# Substitutions in a nanobody against a PIN domain-containing protein

The target is a PIN domain-containing protein from Eubacteriales: MNVLVDSSAVLALLNGRDQWHPAAVAVLEHLVSGKVCFLMTNFLIAETHTLLLSRLGRDIAREWLLNYDWNIIHITREDEALAREIIGKYRDKDFSFIDATSFIIMQKYNLRLAFTFDQHFKQFGFERLSKNPPGPFTNK

The starting nanobody, numbered sequentially along its chain, is: QVQLQESGGGLVQAGGSLRLSCAASGNIFLYGNLGWYRQAPGKEREFVAGIYDGSTFYADSVKGRFTISRDNAKNTVYLQMNSLKPEDTAVYYCAAMFYFGFKKYWGQGTQVTVSS

This is the structural model for those sequences.
């Protein structure tokens, strides 16, 4: 099972004061217990590090950047062009360019699932892995 | 890399006590959760006890008999096992979920044997 990881999930995990922190921990424990392959785009890596640096400080941002072990999908010029079309088409939505590139990658690789707390993924028609499994520990 | 080292296992008579220790390396205590699991011969591994954000969690089979605690100065998690039963005989594993790597680490295990 392949899951796109969004910056909001990483922020929720690493900030104990985030309203989504308990849900993020429970989701992560469940996903790691399964056969999950985590994916991020190079744009999402850059966004996540920038947000961690500004909100949680340089030590946390550094440790995250040096310790993630995910498949990285590099955004191509064609992917960018398609993402710009999404921004132009959905005039009533507040999608960022990075959101649009994530949606293009999910369509390109037939991904349905995102680890995110961002409403924009649901608004574009993807399933968010934000359901709350029992407790922060699994049997496996 | 995060490394986990269990100790404190052994042979004990029913009704006795043991304390297991798990020393963790790295930043696991800041950005992770820690727990104890066990696997008896011929059985699937099962959750025993865990500690997350100051809260403790226990499997029903050990509630009231086992206590998990942590010492942040030593990066160590303890499992105090009281009123031991032969059914508690298993290899006990320390496990850590490390949030930075989205990865669960396992210790090598320590044998606990409870004789009747």
């Amino acid at each position: 099972m392949n899951v796109l990881v969004d910056s909001s999930a990483v922020l929720a995990l690493l900030n104990g004061r985030d309203q989504w922190h308990p849900a993020a921990v429970a989701v992560l424990e469940h996903l790691v217990s399964g056969k999950v392959c985590f994916l991020m785009t190079n744009f999402l890596i850059a966004e996540t590090h920038t947000l961690l640096l500004s909100r949680l400080g340089r030590d946390i941002a550094r440790e995250w950047l040096l310790n993630y072990d995910w498949n990285i999908i590099h955004i191509t010029r064609e992917d960018e062009a398609l993402a710009r079309e999404i921004i132009g088409k959905y005039r009533d939505k507040d999608f960022s360019f990075i959101d649009a590139t994530s949606f293009i990658i999910m369509q390109k690789y037939n991904l349905r699932l995102a680890f995110t707390f961002d409403q924009h993924f649901k608004q574009f028609g993807f399933e968010r892995l934000s359901k709350n499994p029992p407790g922060p520990f699994t049997n496996k | 890399q995060v490394q986990l080292q269990e100790s404190g296992g052994g042979l004990v008579q029913a009704g006795g006590s043991l304390r297991l220790s798990c020393a963790a390396s790295g930043n696991i205590f800041l950005y992770g959760n820690l727990g104890w699991y066990r696997q008896a011969p011929g059985k699937e591994r099962e959750f025993v006890a865990g500690i997350y954000d100051g809260s403790t969690f226990y499997a029903d089979s050990v509630k009231g008999r086992f206590t998990i605690s942590r010492d942040n100065a030593k990066n160590t998690v303890y499992l105090q096992m009281n009123s031991l039963k032969p059914e508690d005989t298993a290899v006990y594993y320390c496990a850590a979920m490390f949030y930075f790597g989205f990865k669960k680490y396992w210790g090598q295990g320590t044998q606990v044997t409870v004789s009747s």

All structures and outcomes here are computed rather than measured, and real binding may differ.

## Step 1: Asn33Gln

After Asn33Gln in CDR1, the binder is predicted to bind as before. Asn33 hydrogen-bonds to the backbone of target Pro136 and rests against Phe137, whereas the longer glutamine only grazes target Val25 and Glu29. New contacts from binder Tyr52 to target Leu14 and Gly16 may offset the loss. The starting sequence remains the working design.

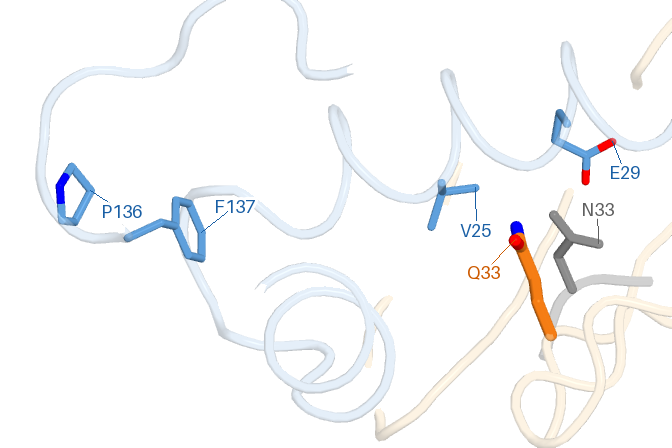
Asn33Gln near target Val25, Glu29, Pro136 and Phe137, with the old side chain gray, the new one orange and target residues blue. Dashes in these pictures mark polar contacts in a single prediction; the description keeps to bonds found in a majority of the models.

## Step 2: Lys104Glu

For the Lys104Glu variant, we would expect weaker binding than for the working design. In CDR3, Lys104 forms a salt bridge with target Glu29 and a hydrogen bond to the backbone of Lys140. Glutamate makes neither and lies against target Val32, while binder Met97 loses contact with Glu29. The acidic partner probably calls for a positive charge, and Lys104 stays.

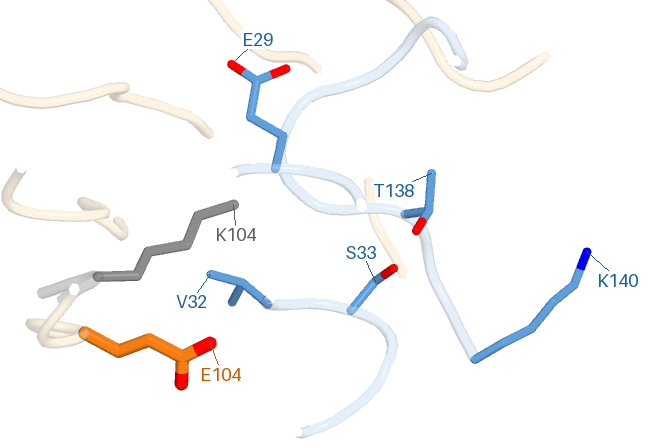
Lys104Glu with target Glu29, Val32 and Lys140.

## Step 3: Phe102Tyr

According to the prediction, the Phe102Tyr variant binds far worse than the working design. Phe102 of CDR3 occupies a hydrophobic pocket formed by target Val5, Leu13, Leu28, Phe38, Trp70 and Phe115. Tyrosine keeps only Phe38 and Trp70 from this set and shifts toward Val32 and Asp69. The pocket probably cannot accommodate the polar hydroxyl, and new hydrogen bonds from the loop's backbone to target Asp69 and Trp70 do not compensate. Phe102 is retained.

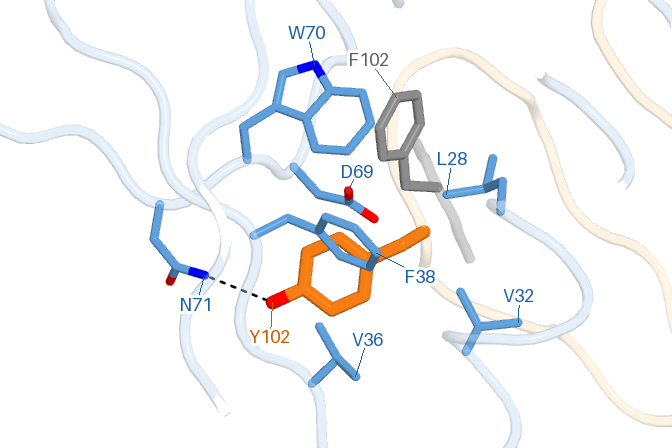
Phe102Tyr among target Leu28, Val32, Phe38, Asp69 and Trp70.

## Step 4: Lys104Gln

The predicted verdict on Lys104Gln is reduced binding. Like glutamate, glutamine meets target Val32 and gives up the bonds to Glu29 and Lys140. Binder Phe47 and Tyr52 gain contacts, but the substitution is still dropped. Since a neutral residue also falls short, losing lysine's interactions seems costly even without charge repulsion.

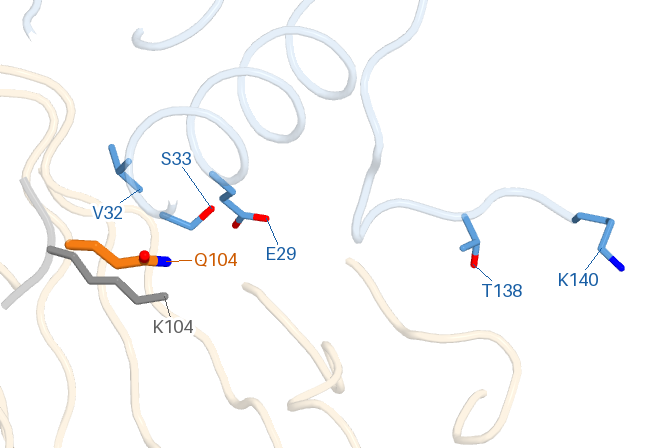
Lys104Gln with target Glu29, Val32 and Lys140.

## Step 5: Asn33Asp

Once Asn33Asp is in the sequence, affinity is expected to be unchanged. Aspartate still touches target Phe137, but it loses the hydrogen bond to Pro136 and brings a like charge near Glu29. Elsewhere, binder Tyr99 reaches target His21, and binder Phe100 forms a main-chain hydrogen bond with target Asp69. Asn33 stays, although both replacements suggest that its hydrogen bond is dispensable.

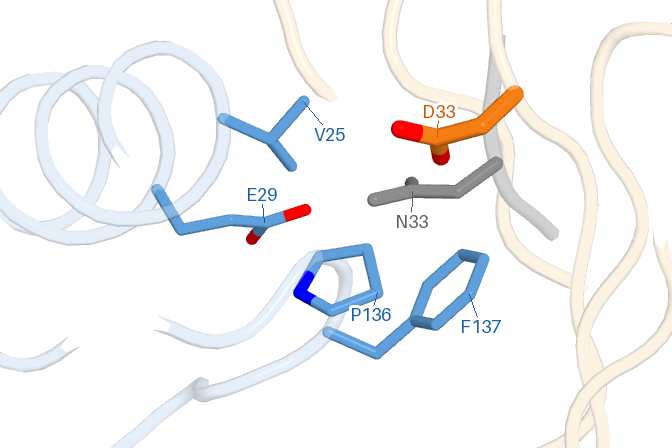
Asn33Asp near target Glu29, Pro136 and Phe137.

## Step 6: Phe100Ile

After Phe100Ile in CDR3, the binder is predicted to hold the target more tightly than the working design does. Isoleucine preserves phenylalanine's contacts with target Leu14, Glu63 and Trp64 and adds Asn67. Binder Asn27 also gains a hydrogen bond to target Glu63. A compact, branched hydrophobic side chain may fit this largely helical surface better than a flat ring. The substitution enters the working design.

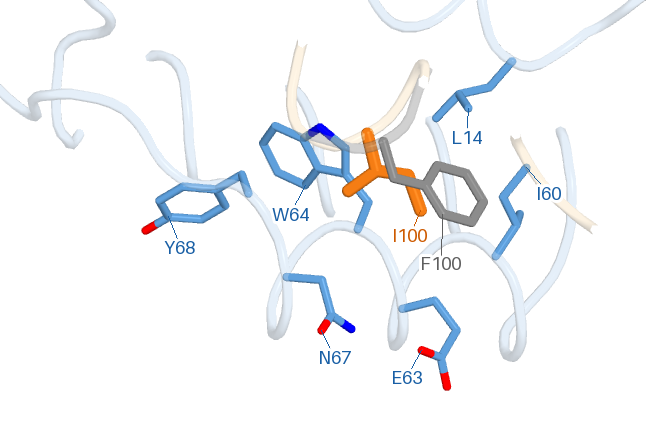
Phe100Ile against target Leu14, Glu63, Trp64 and Asn67.

## Step 7: Phe102Leu

With Phe102Leu, the binder is predicted to bind more loosely. Leucine still touches target Leu28, Phe38 and Trp70, but no longer reaches Val5, Leu13 or Phe115. It suits the pocket's chemistry, yet appears to fill the space less completely in this design. Phe102 remains.

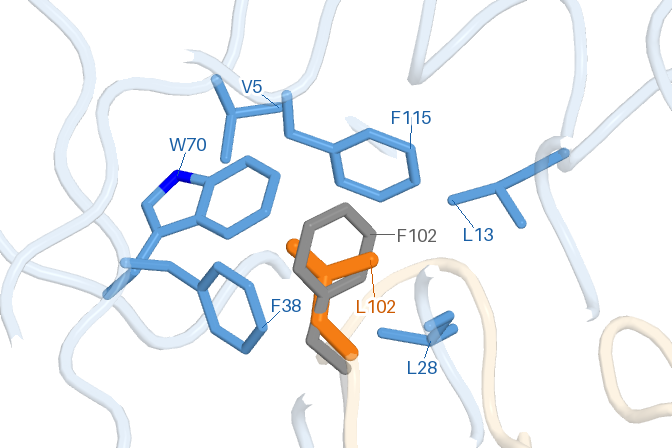
Phe102Leu in the pocket of target Val5, Leu13, Leu28, Phe38, Trp70 and Phe115.

## Step 8: Ile100Arg

For the Ile100Arg variant, we would expect much weaker binding than for the working design. The prediction cannot place this binder reliably, so arginine's contacts are unknown. A long, charged side chain plausibly makes a poor replacement for isoleucine against target Leu14 and Trp64, despite the nearby Glu63. Ile100 is kept.

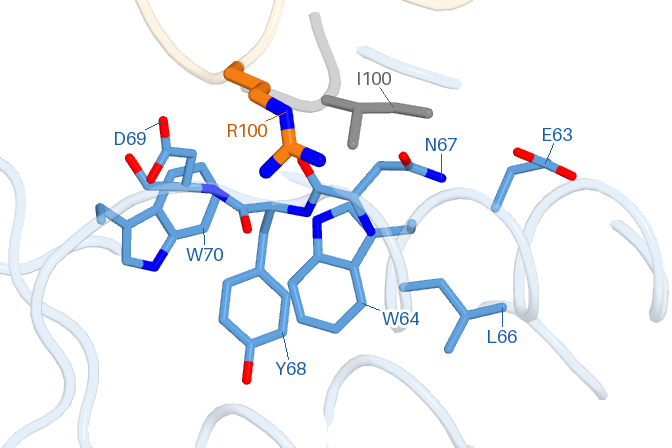
Ile100Arg, with the variant superimposed on the earlier design's pose, near target Glu63, Trp64, Asn67 and Asp69.

## Step 9: Ser55Asn

According to the prediction, the Ser55Asn variant binds no differently from the working design. Neither side chain at this CDR2 position makes a lasting contact with the target. A hydrogen bond appears between the backbone of binder Arg45 and target Asn139, without evident benefit, and Ser55 stays.

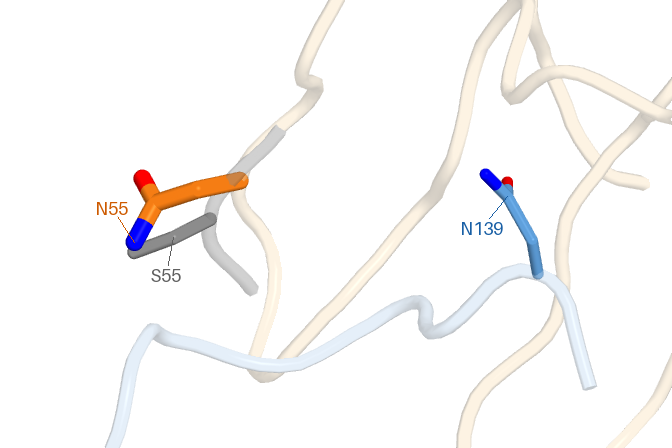
Ser55Asn, shown with target Asn139.

## Step 10: Ser55Thr

The computed verdict on Ser55Thr is unchanged binding. Threonine, like serine, has no stable partner on the target, so its extra methyl group presumably has nothing to bury itself against. The working design is unaltered.

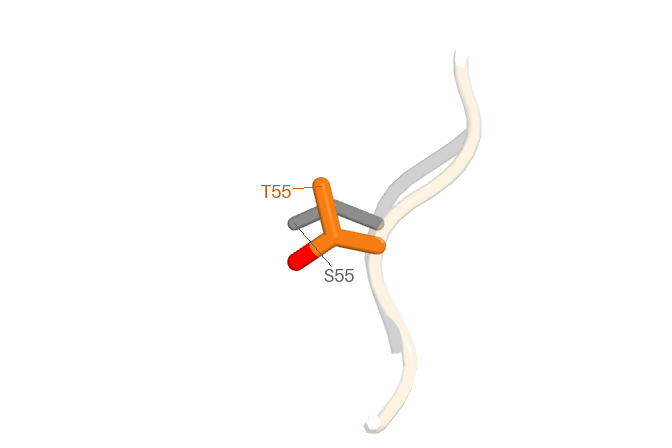
Ser55Thr, with the old binder superimposed on the new pose and no target residue near enough to draw.

## Step 11: Tyr99Lys

Once Tyr99Lys is in CDR3, affinity is predicted to be far lower. In the working design, Tyr99 lies against target Leu13, Val25 and Leu28. The variant has no dependable binding orientation, so any explanation is tentative, but this nonpolar patch probably needs the ring's broad surface and offers little to a charged amine. Tyr99 is retained.

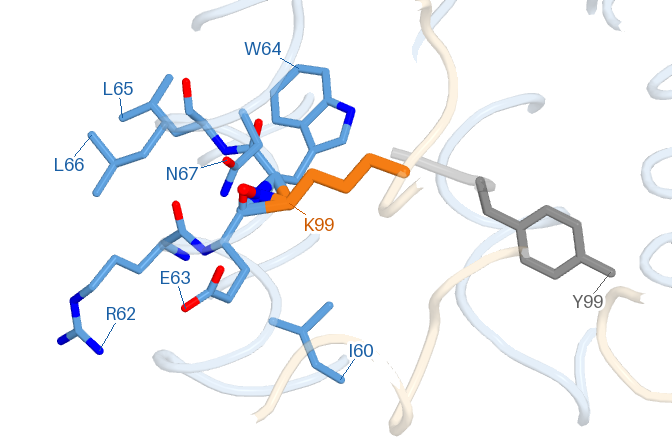
Tyr99Lys, shown with target Ile60, Glu63, Trp64 and Asn67.

## Step 12: Gly101Arg

After Gly101Arg in CDR3, the binder is expected to grip the target more tightly than the working design does. Glycine only brushes target Asn67 and Asp69. Arginine lies along Asp69, forms a salt bridge with it and hydrogen-bonds to the backbone of Asn67. Binder Lys104 also regains its bond to the backbone of target Lys140.

These gains apparently outweigh contacts lost by binder Tyr31, Asp53 and Tyr99. Unlike position 100, this site seems to offer arginine a polar partner without displacing a hydrophobic side chain. Arg101 joins Ile100 in the working design.

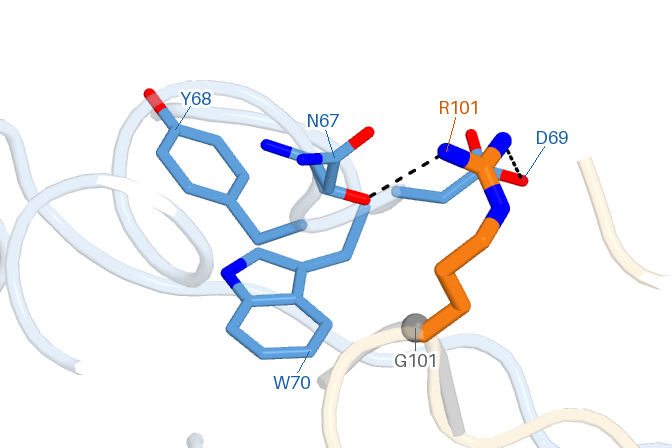
Gly101Arg beside target Asn67 and Asp69.

## Step 13: Phe102Leu

After Phe102Leu, now alongside Arg101, the binder is expected to bind as before. Leucine again misses target Leu13 and Phe115, but this time reaches Val5 as well as Leu28, Phe38 and Trp70. Binder Tyr37, Phe47 and Lys104 lose hydrogen bonds to the target's C-terminal tail, so the contacts do not readily explain the neutral result. Comparison with step 7 suggests that leucine's cost depends on the surrounding sequence. Phe102 stays.

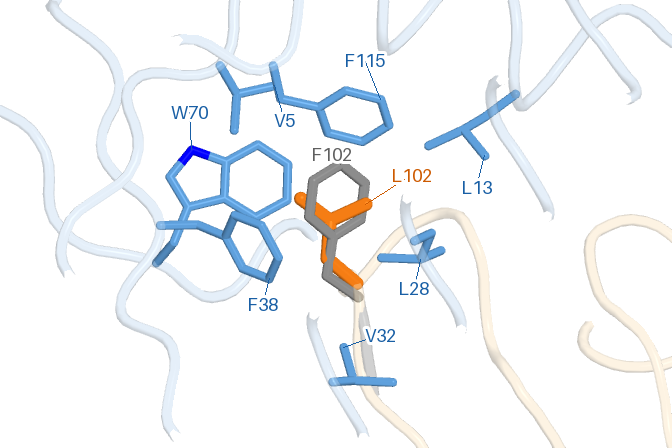
Phe102Leu among target Val5, Leu13, Leu28, Phe38, Trp70 and Phe115.

## Step 14: Tyr31Ala

For the Tyr31Ala variant, we would expect binding to be weaker than the working design's. Tyr31 of CDR1 touches target Leu14 and Ile60, whereas alanine makes no sustained contact. Binder Asn27, Tyr52 and Phe57 also lose interactions, while Asn33, Tyr99 and Arg101 gain some. The ring probably covers hydrophobic surface and may help to steady the neighboring loops, and it is kept.

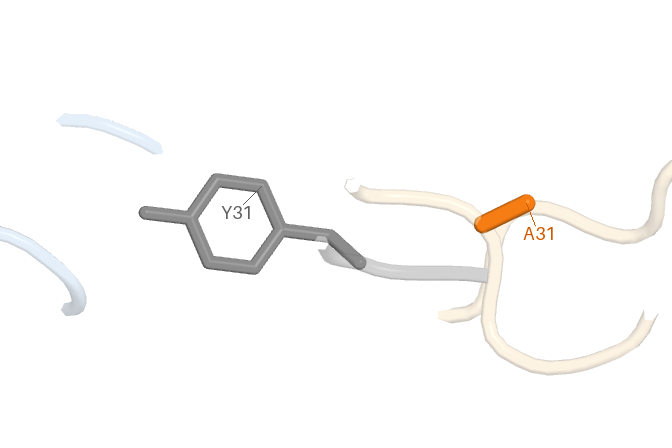
Tyr31Ala, with the old binder overlaid on the new pose and no target residue close enough to show.

## Step 15: Gly54Arg

According to the prediction, the Gly54Arg variant binds about as well as the working design. Neither residue at this CDR2 position engages the target consistently, and the only gain is a contact between binder Tyr37 and target Thr138. An added charge apparently achieves little without a partner. Gly54 remains.

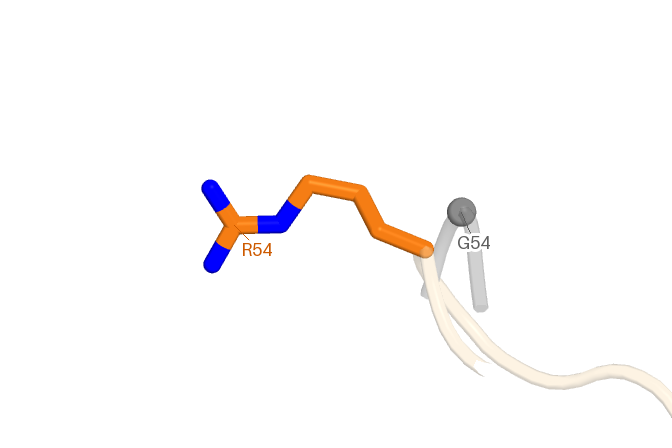
Gly54Arg, with no target residue near enough to be drawn.

## Step 16: Tyr52Trp

The modelled verdict on Tyr52Trp in CDR2 is unchanged binding. Both residues hydrogen-bond to target His21 and rest against His21, Val25, Pro136 and Phe137. Tryptophan additionally reaches Pro22, and binder Tyr31 touches target Glu63. Tyrosine seems already to supply the ring and hydrogen-bonding group this site can use, so it stays.

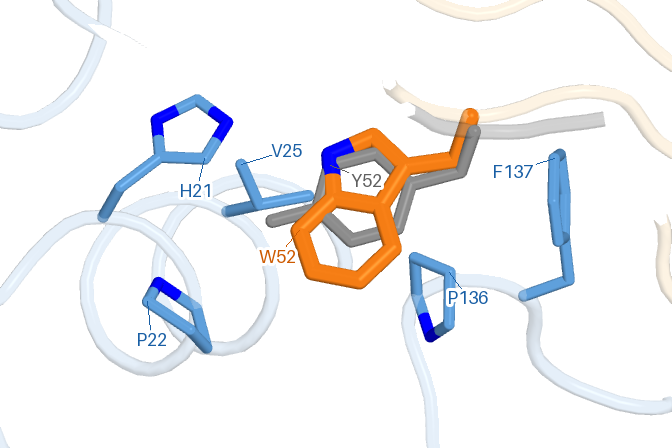
Tyr52Trp against target His21, Pro22, Val25, Pro136 and Phe137.

## The final design

The best design overall carries Phe100Ile and Gly101Arg: QVQLQESGGGLVQAGGSLRLSCAASGNIFLYGNLGWYRQAPGKEREFVAGIYDGSTFYADSVKGRFTISRDNAKNTVYLQMNSLKPEDTAVYYCAAMFYIRFKKYWGQGTQVTVSS

It is predicted to bind better than the starting nanobody, with moderate confidence in the modelled interface.

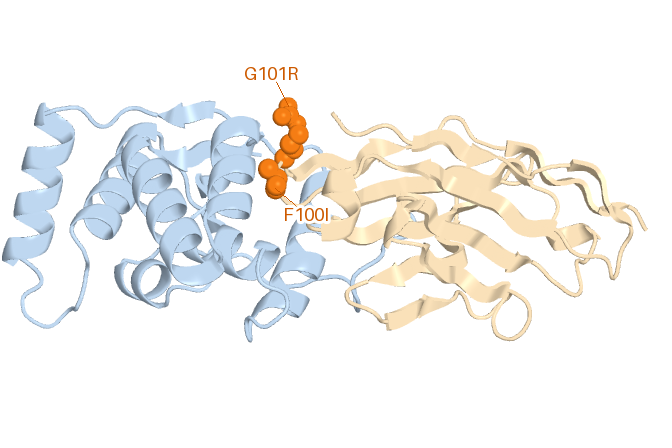
The final complex, with the target pale blue, the binder pale orange and the side chains that differ from the start as orange spheres.

## What the target wants from a binder

The predictions favor a hydrophobic core supplied mainly by CDR3. Binder Phe102 fills the pocket lined by target Leu13, Phe38, Trp70 and Phe115, with leucine an equal only in one sequence context. Position 100 does best with isoleucine against target Leu14 and Trp64. Binder Tyr99 and Tyr31 cover nonpolar patches at target Leu13 and Val25, and at Leu14 and Ile60, respectively.

Around this core, the predictions favor positive charges with acidic partners: binder Arg101 with target Asp69, and binder Lys104 with target Glu29. Binder position 52 accepts tyrosine or tryptophan beside target His21, while positions 33, 54 and 55 are indifferent to the substitutions tried. Binder Tyr37, Phe47, Phe57 and Trp106 contact the target's C-terminal tail, but their importance is untested.

The changes to avoid, on these predictions, are a hydroxyl on the ring at binder position 102, a positive charge at 99 or 100, removal of the ring at 31, and loss of the positive charge at 104.